The starting design is a 71-residue minibinder that lays its second and third helices against a largely helical face of its target, a 5'-deoxynucleotidase from an unclassified Caudoviricetes virus.

Starting design: PTLEEIMKMSPKEQQEVKFSMEDNELRPMRRRLLDSSGDLSDEEREELKKEYGETVELYAEVVEYLNRVAQ

Target: MQLVDRIRAVREAAAVQRCHTVPHLSSYSNGAHTYGVCVLLRLLWPDEPHLVDFALFHDTPERWTGDVPSQVINRHNDLRDALAREDERISGRLHLPCEHALDFESFIKLKACDRLELWLWTWEEEALGNKHVLNMRASLDATFADPGSQTPSQVLDLISKFRHEGWRRLPEVLS

Computed backbone of the complex, before any changes:
Amino acid sequence: MQLVDRIRAVREAAAVQRCHTVPHLSSYSNGAHTYGVCVLLRLLWPDEPHLVDFALFHDTPERWTGDVPSQVINRHNDLRDALAREDERISGRLHLPCEHALDFESFIKLKACDRLELWLWTWEEEALGNKHVLNMRASLDATFADPGSQTPSQVLDLISKFRHEGWRRLPEVLS
Amino acid sequence: PTLEEIMKMSPKEQQEVKFSMEDNELRPMRRRLLDSSGDLSDEEREELKKEYGETVELYAEVVEYLNRVAQ
């Protein structure tokens, strides 16, 4: 696929809206989500720039597949495998980084920051008055608490600090 | 198969090896490593992580090669 078309694909994927099955007050594009994930990875593991490279493109296939709810995917192994194959086919067609080329520890860091970014968004939405995100956050909390998720301690420490301090905005003047 | 053996295959066979590594090795191994049911001992988990890492290395080389020949 030509470079021009790969650029079109990434820009179109960035515009895809997330969390369409939950009412929310602000827009939540793949572009905004992806930026948040990249920043988290860059701040937590600055010596691992390859994580950002994969994160930049990780949701690009959603330009074609859409955002399929994880609850549905997780209940149906054949659907999960079929979607994974389509994501891989699209990524290969676009010559994008593939999660199969990540070692397991890098894959875990990517997944943890993907979840953490969504978790932060649920707090922002609740601060605006949206109570519809509470079940989504409870599901993320359960995943972070599950040792099987293998969430890195750095992410768990951040979650603890955010919960302890509560949700707040930084001062209008940064001193 | 080694990367050298894969490079000697037809383009169709090379793609089939790539798909097989994805569907039959990498994705199932990741699923087992993420399984919280407790079926794996610590020793079994470490052996699976090692096998996964070796498979990731070969897969990355295969993808790099296939991208080069497609250019």
């Amino acid at each position: 696929m030509q470079l021009v078309d790969r650029i079109r694909a990434v820009r179109e994927a960035a515009a895809v809206q997330r969390c369409h099955t939950v009412p929310h007050l602000s827009s939540y594009s793949n572009g905004a989500h992806t930026y948040g994930v990249c920043v988290l990875l860059r701040l937590l593991w600055p010596d691992e720039p390859h994580l950002v490279d994969f994160a930049l493109f990780h949701d690009t296939p959603e330009r074609w597949t859409g955002d399929v709810p994880s609850q549905v995917i997780n209940r149906h192994n054949d659907l999960r495998d079929a979607l994974a194959r389509e994501d891989e086919r699209i990524s290969g067609r676009l010559h994008l980084p593939c999660e199969h080329a990540l070692d397991f520890e890098s894959f875990i860091k990517l997944k943890a920051c993907d979840r953490l970014e969504l978790w932060l968004w649920t707090w922002e939405e609740e601060a605006l008055g949206n109570k519809h995100v509470l079940n989504m956050r409870a599901s993320l909390d359960a995943t972070f608490a599950d040792p099987g998720s293998q969430t890195p301690s750095q992410v768990l420490d951040l979650i603890s600090k955010f919960r302890h301090e509560g949700w707040r905005r930084l001062p209008e003047v940064l001193s | 198969p080694t990367l050298e053996e894969i490079m000697k295959m037809s383009p169709k066979e090379q793609q089939e090896v790539k798909f097989s590594m994805e569907d039959n090795e990498l994705r199932p191994m990741r699923r087992r490593l993420l399984d919280s049911s407790g079926d794996l001992s610590d020793e079994e988990r470490e052996e699976l992580k090692k096998e996964y890492g070796e498979t990731v290395e070969l897969y990355a080389e295969v993808v790099e090669y296939l991208n080069r020949v497609a250019q």

All structures and outcomes here are computed predictions, untested by experiment.

On binder helix 2, Arg27, Arg30 and Arg31 form salt bridges with target Glu88, Glu99 and Asp81, respectively, while Leu33 and Leu34 rest on target Phe104. Binder helix 3 places Tyr52 against that same ring, and Val56 and Tyr59 along the target stretch from His100 to Leu102. Each step makes substitutions in the baseline, the best binder so far.

What happens when A60K and A70S are introduced in helix 3?

Result: The variant scores far above the start and becomes the baseline. Lys60 packs against target Ala101, which alanine only grazed, and Ser70 begins to brush target His95, although binder Lys49 loses its salt bridge to target Glu105. Lysine's longer reach may help, but these modest contacts hardly explain so large a gain, and neither substitution is tested alone.

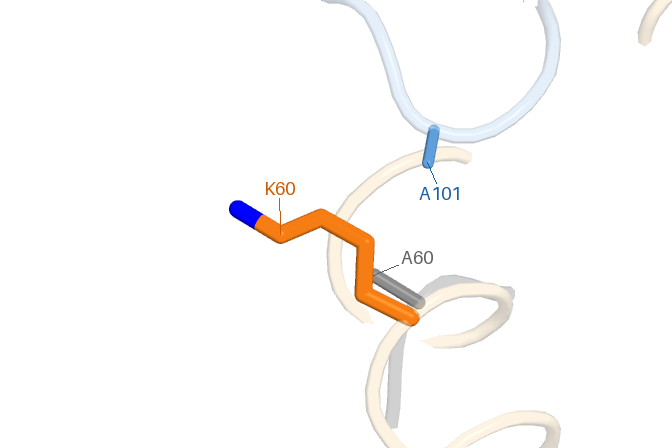
A60K beside target Ala101, with the old side chain gray, the new one orange and target residues blue. Here and below, any dashes link polar atoms that lie close in one sampled model; the text goes by what most predictions agree on, which may be fewer bonds.

How does the binder fare with E22Q and R31N in helix 2?

Result: The pair is expected to reduce affinity and is dropped. Gln22 keeps glutamate's packing against target Glu88 and His100 without the like charge. Asn31, however, is short and neutral, and the salt bridge to target Asp81 disappears, as does binder Asn67's hydrogen bond to target His95. These losses may outweigh any relief from repulsion.

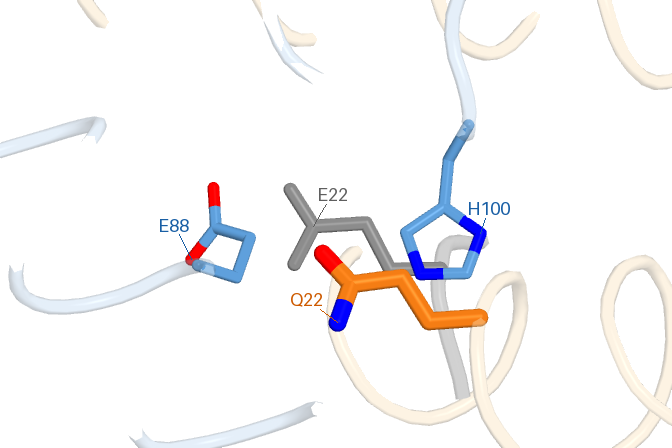
E22Q with target Glu88 and His100.

What does K60P do in helix 3?

Result: It scores far below the baseline. Lysine lay against target Ala101, whereas the proline variant cannot be placed reliably on the target. Proline lacks the backbone hydrogen that a helix needs for bonding, so it probably distorts helix 3.

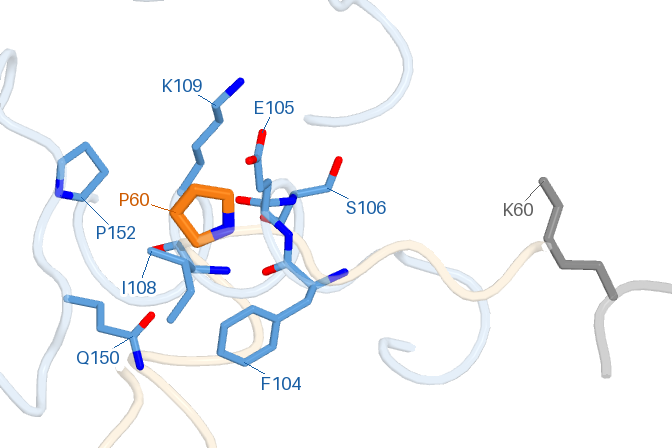
K60P overlaid on the earlier design's pose, near target Phe104, Glu105 and Ile108.

What is the effect of L34M in helix 2?

Result: It is predicted to be neutral, so leucine stays. The flexible methionine keeps the contact with target Phe104 and extends to Phe107, Ile108 and Ser149, while binder Ser36 gains a hydrogen bond to target Asp146. Binder Asp23 also comes near the like-charged target Glu88. Broader contact need not make a better design.

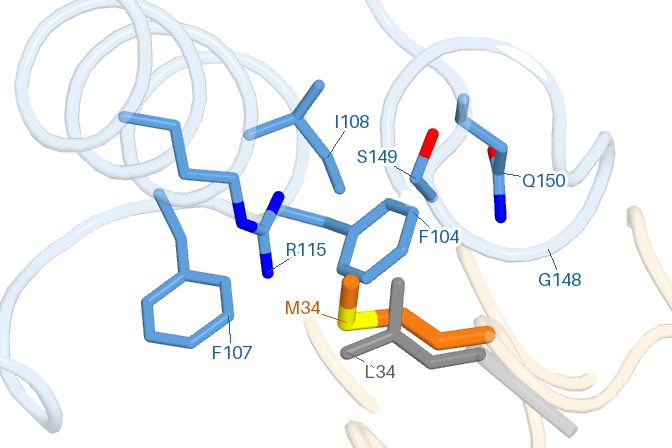
L34M among target Phe104, Phe107, Ile108 and Ser149.

How do V56A and Y59M in helix 3 compare with the baseline?

Result: Together they score below it. Ala56 still meets target Ala101 but no longer Leu102, and Met59 only skims target Cys98 and His100, where tyrosine packed. Contacts along helix 2 also shuffle. Smaller side chains probably leave this stretch less well covered.

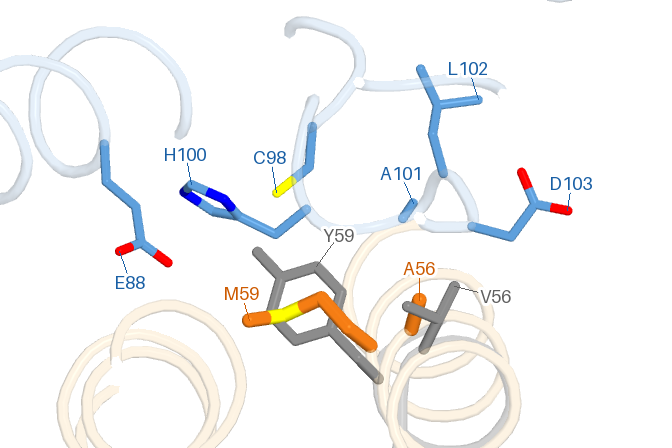
V56A and Y59M with target Cys98, His100, Ala101 and Leu102.

What follows from reversing two charges in helix 2 with R27E and R31D?

Result: The reversal is predicted to be deleterious. The salt bridges to target Glu88 and Asp81 both vanish. Glu27 finds a hydrogen bond to target His100 but sits near the negative Glu99, and Asp31 hardly reaches target Arg80. Although the target has arginines here, its acidic residues seem to be the more useful partners.

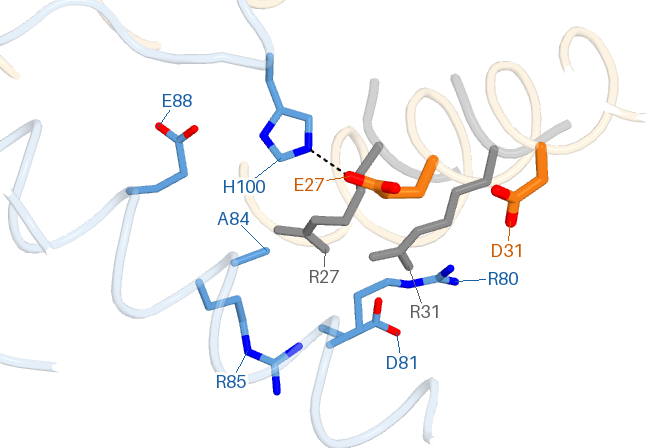
R27E and R31D with target Arg80, Asp81, Glu88 and His100.

What if the neighboring arginines change through R30H and R31N?

Result: A large reduction in affinity is expected, and no dependable binding arrangement emerges. Arg30 had paired with target Glu99, hydrogen-bonded to His100 and packed against Phe107, while Arg31 paired with target Asp81. The shorter, largely uncharged replacements probably cannot maintain those links.

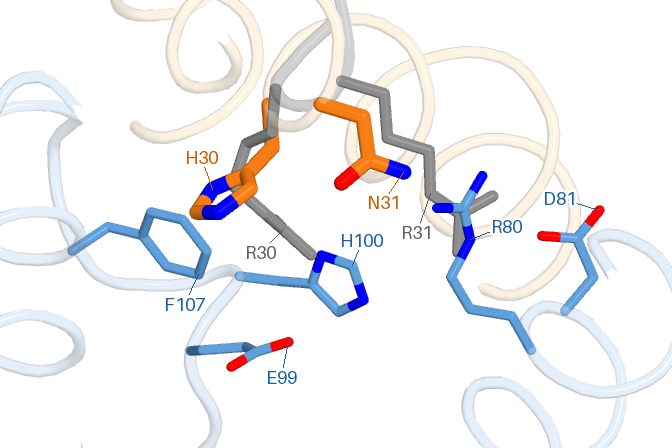
R30H and R31N overlaid on the earlier design's pose, with target Asp81, Glu99, His100 and Phe107.

How does the design respond to L34F in helix 2 and V56L in helix 3?

Result: It scores far below the baseline, and its position on the target becomes uncertain. Leu34 had rested on target Phe104, and Val56 on target Ala101 and Leu102. Both replacements are bulkier, so crowding is plausible, though either could be responsible.

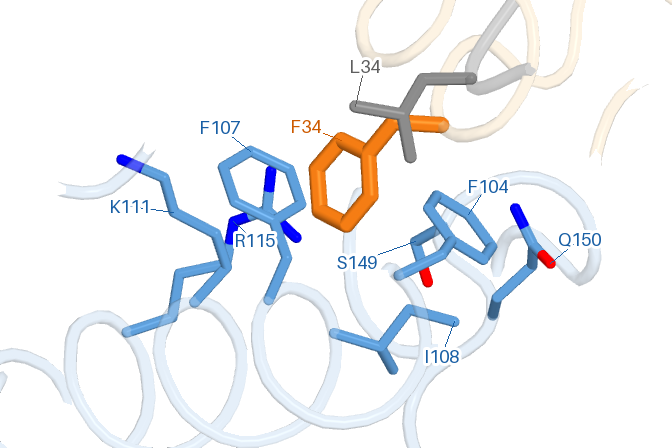
L34F near target Phe104, Phe107 and Ile108.

What comes of combining E22Q in helix 2 with Y52K in helix 3?

Result: The combination is predicted to be strongly deleterious. Gln22 adds hydrogen bonds to target His100 and the backbone of Ala84. Lys52 bonds to the backbone of target Leu102 but gives up tyrosine's packing against Asp103 and Phe104. Binder Lys18 now pairs with target Glu88, and binder Arg27 no longer does. The new polar contacts may be poor compensation for losing the ring.

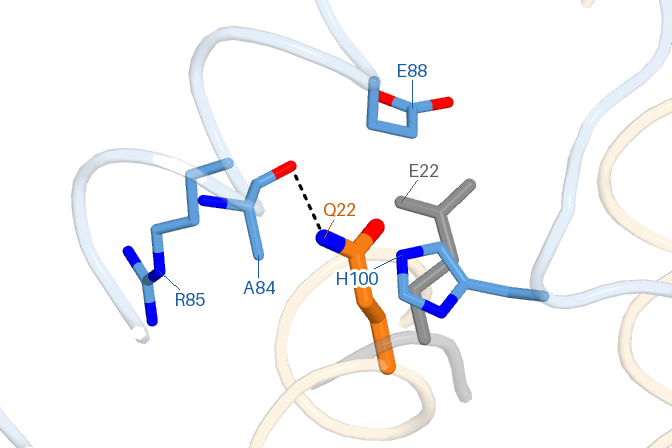
E22Q with target Ala84, Glu88 and His100.

Where do R27K and L33S, both in helix 2, leave the design?

Result: It scores far below the baseline, with no trustworthy placement. Lysine keeps the charge that paired Arg27 with target Glu88, but has less reach. Serine removes most of the nonpolar side chain that Leu33 laid on target Phe104. Either change could unsettle the helix's fit.

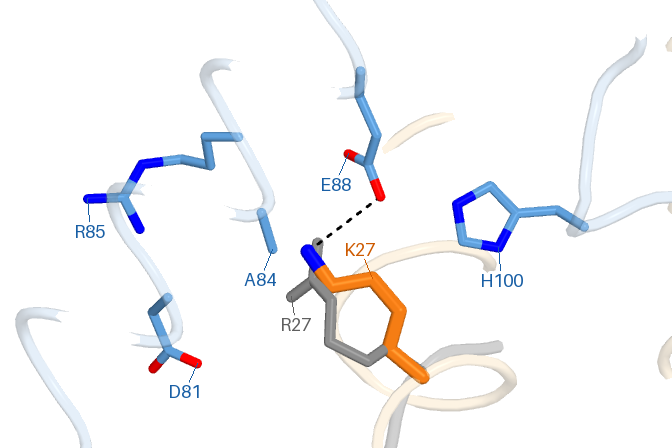
R27K with target Ala84, Arg85 and Glu88.

What is the outcome of R31L in helix 2 with S70K in helix 3?

Result: Affinity is expected to fall. Leu31 still packs against target Arg80 but cannot form a salt bridge with Asp81, which binder Arg27 picks up instead. Lys70 hydrogen-bonds to target His95, which serine only brushed, while binder Asn67 loses its own bond there. The exchange suggests that nonpolar bulk alone does not replace Arg31.

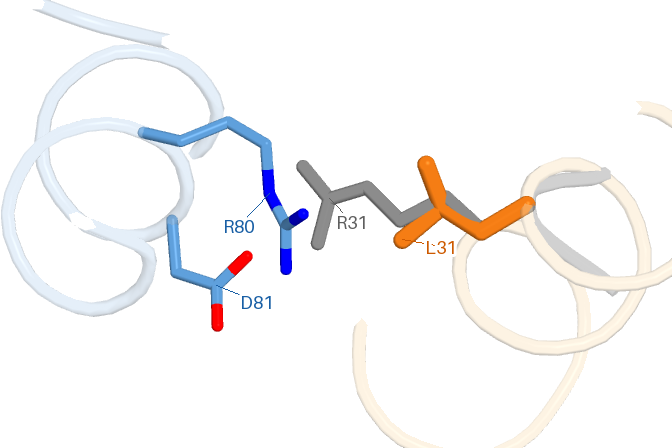
R31L with target Arg80 and Asp81.

What happens with the nonpolar pair R30I and R31A?

Result: These substitutions are predicted to be highly deleterious, leaving the binding arrangement unresolved. Neither side chain can pair with target Glu99 or Asp81. Variants that replace Arg31 but keep Arg30 suffer less, which suggests that Arg30 matters, though their other substitutions differ.

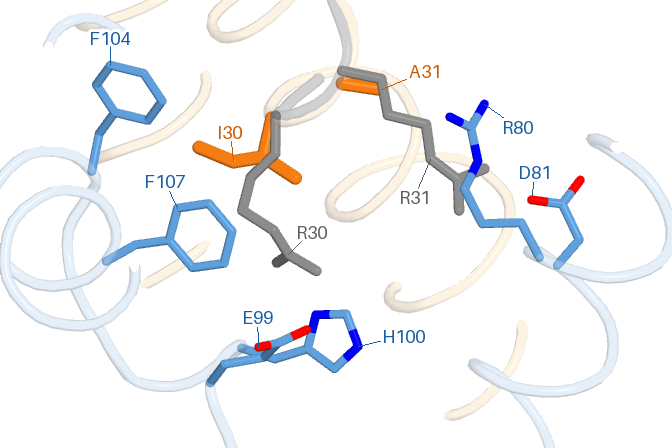
R30I and R31A overlaid on the earlier design's pose, with target Asp81, Glu99 and Phe107.

How do L34I in helix 2 and V56M in helix 3 perform?

Result: They score far below the baseline, and the binder has no convincing position. Isoleucine branches closer to the backbone than the leucine that met target Phe104, and methionine is longer than the valine that met target Ala101 and Leu102. Shape, and not just hydrophobicity, appears to matter at one or both sites.

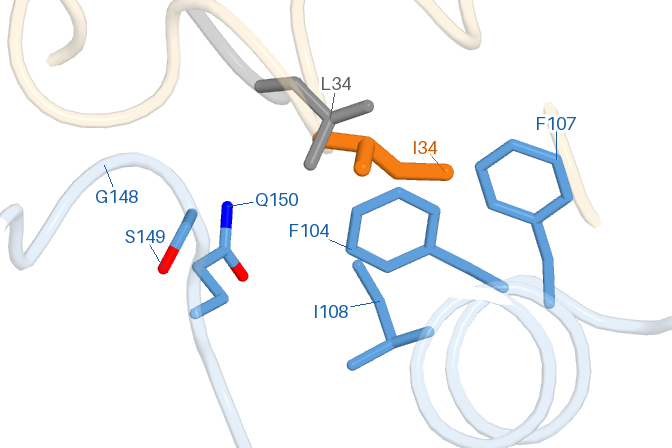
L34I overlaid on the earlier design's pose, near target Phe104, Phe107 and Ile108.

What does Y52H do in helix 3?

Result: It is expected to enhance affinity and joins the baseline. Histidine preserves tyrosine's packing against target Asp103 and Phe104. Binder Arg30 now also reaches target Phe104, and binder Leu34 reaches target Phe107, although hydrogen bonds to target His100 and His95 are lost. The smaller ring may let its neighbors settle around the phenylalanines while keeping packing that Lys52 lacked.

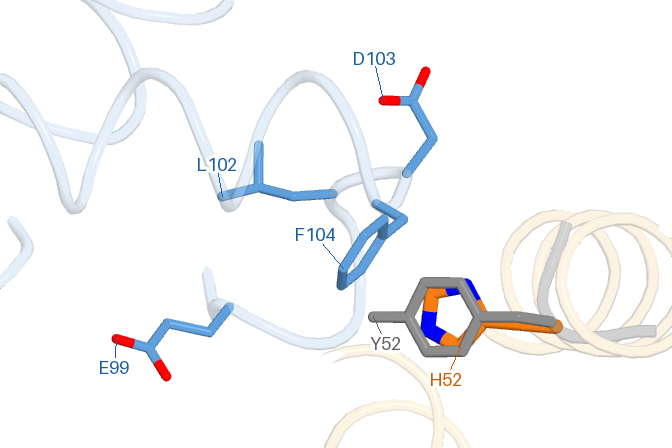
Y52H with target Asp103 and Phe104.

What changes with P1M at the N-terminus and F19K in helix 2?

Result: The pair is predicted to be beneficial and is carried forward. Neither position touches the target consistently, before or after. Elsewhere, binder Arg27 leaves target Ala84 and binder Asp23 approaches target Glu88. The contacts do not explain the gain.

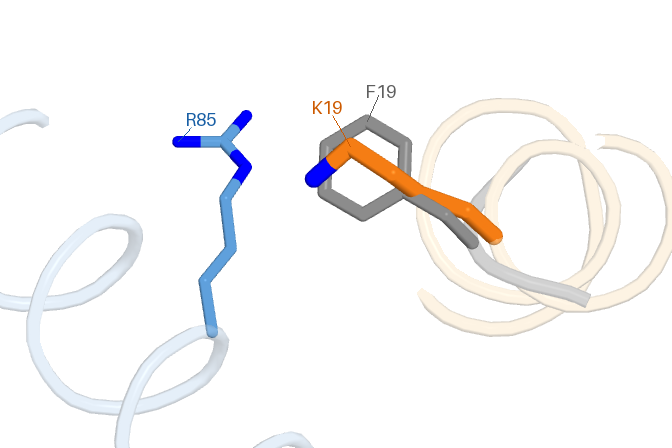
F19K with target Arg85.

How does the binder fare with K8A in helix 1 and R30K in helix 2?

Result: It scores below the baseline, so both are discarded. Position 8 has no stable target contact in either form. Lys30 retains the salt bridge to target Glu99 and the packing against Phe104 and Phe107, but no longer packs against Glu99. Arginine's broad, flat tip may fit better, though an indirect effect of K8A remains possible.

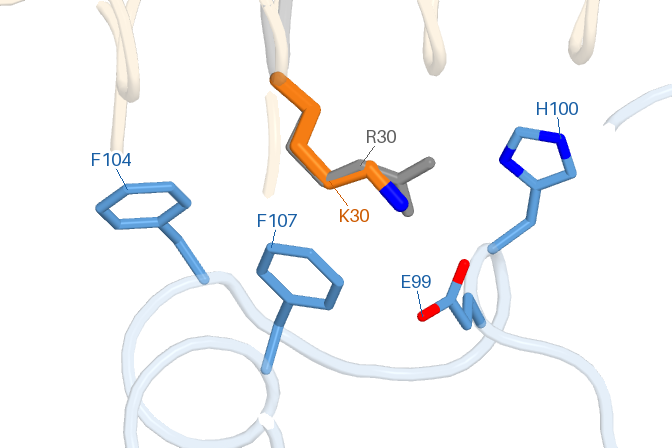
R30K with target Glu99, Phe104 and Phe107.

The best design carries P1M, F19K, Y52H, A60K and A70S. It scores far above the start, and its interface is modelled with confidence.

Final design: MTLEEIMKMSPKEQQEVKKSMEDNELRPMRRRLLDSSGDLSDEEREELKKEHGETVELYKEVVEYLNRVSQ

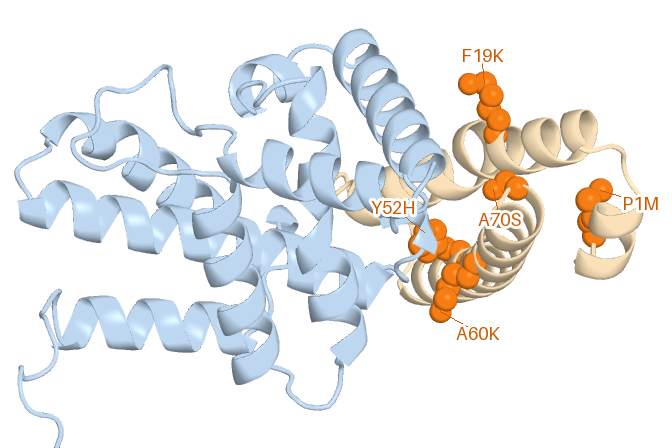
The whole final complex, with the target pale blue, the binder pale orange and side chains that differ from the start as orange spheres.

For this target, the predictions favor arginines at binder positions 27, 30 and 31, facing target Glu88, Glu99 and Asp81. Around target Phe104 and Phe107, they favor leucine at binder position 33, leucine or methionine at 34, and a ring at 52, preferably histidine. Along target His100 to Leu102, they favor the binder's compact Val56 and aromatic Tyr59. Lys60 against target Ala101 and Ser70, which finally hydrogen-bonds to target His95, are supported as a pair.

The predictions disfavor proline at position 60, removing or reversing the arginines' charges, and the tested combinations that shrink Leu33, put lysine at 52, or make Val56 larger or smaller. Much of this evidence comes from paired substitutions, so individual preferences remain inferences.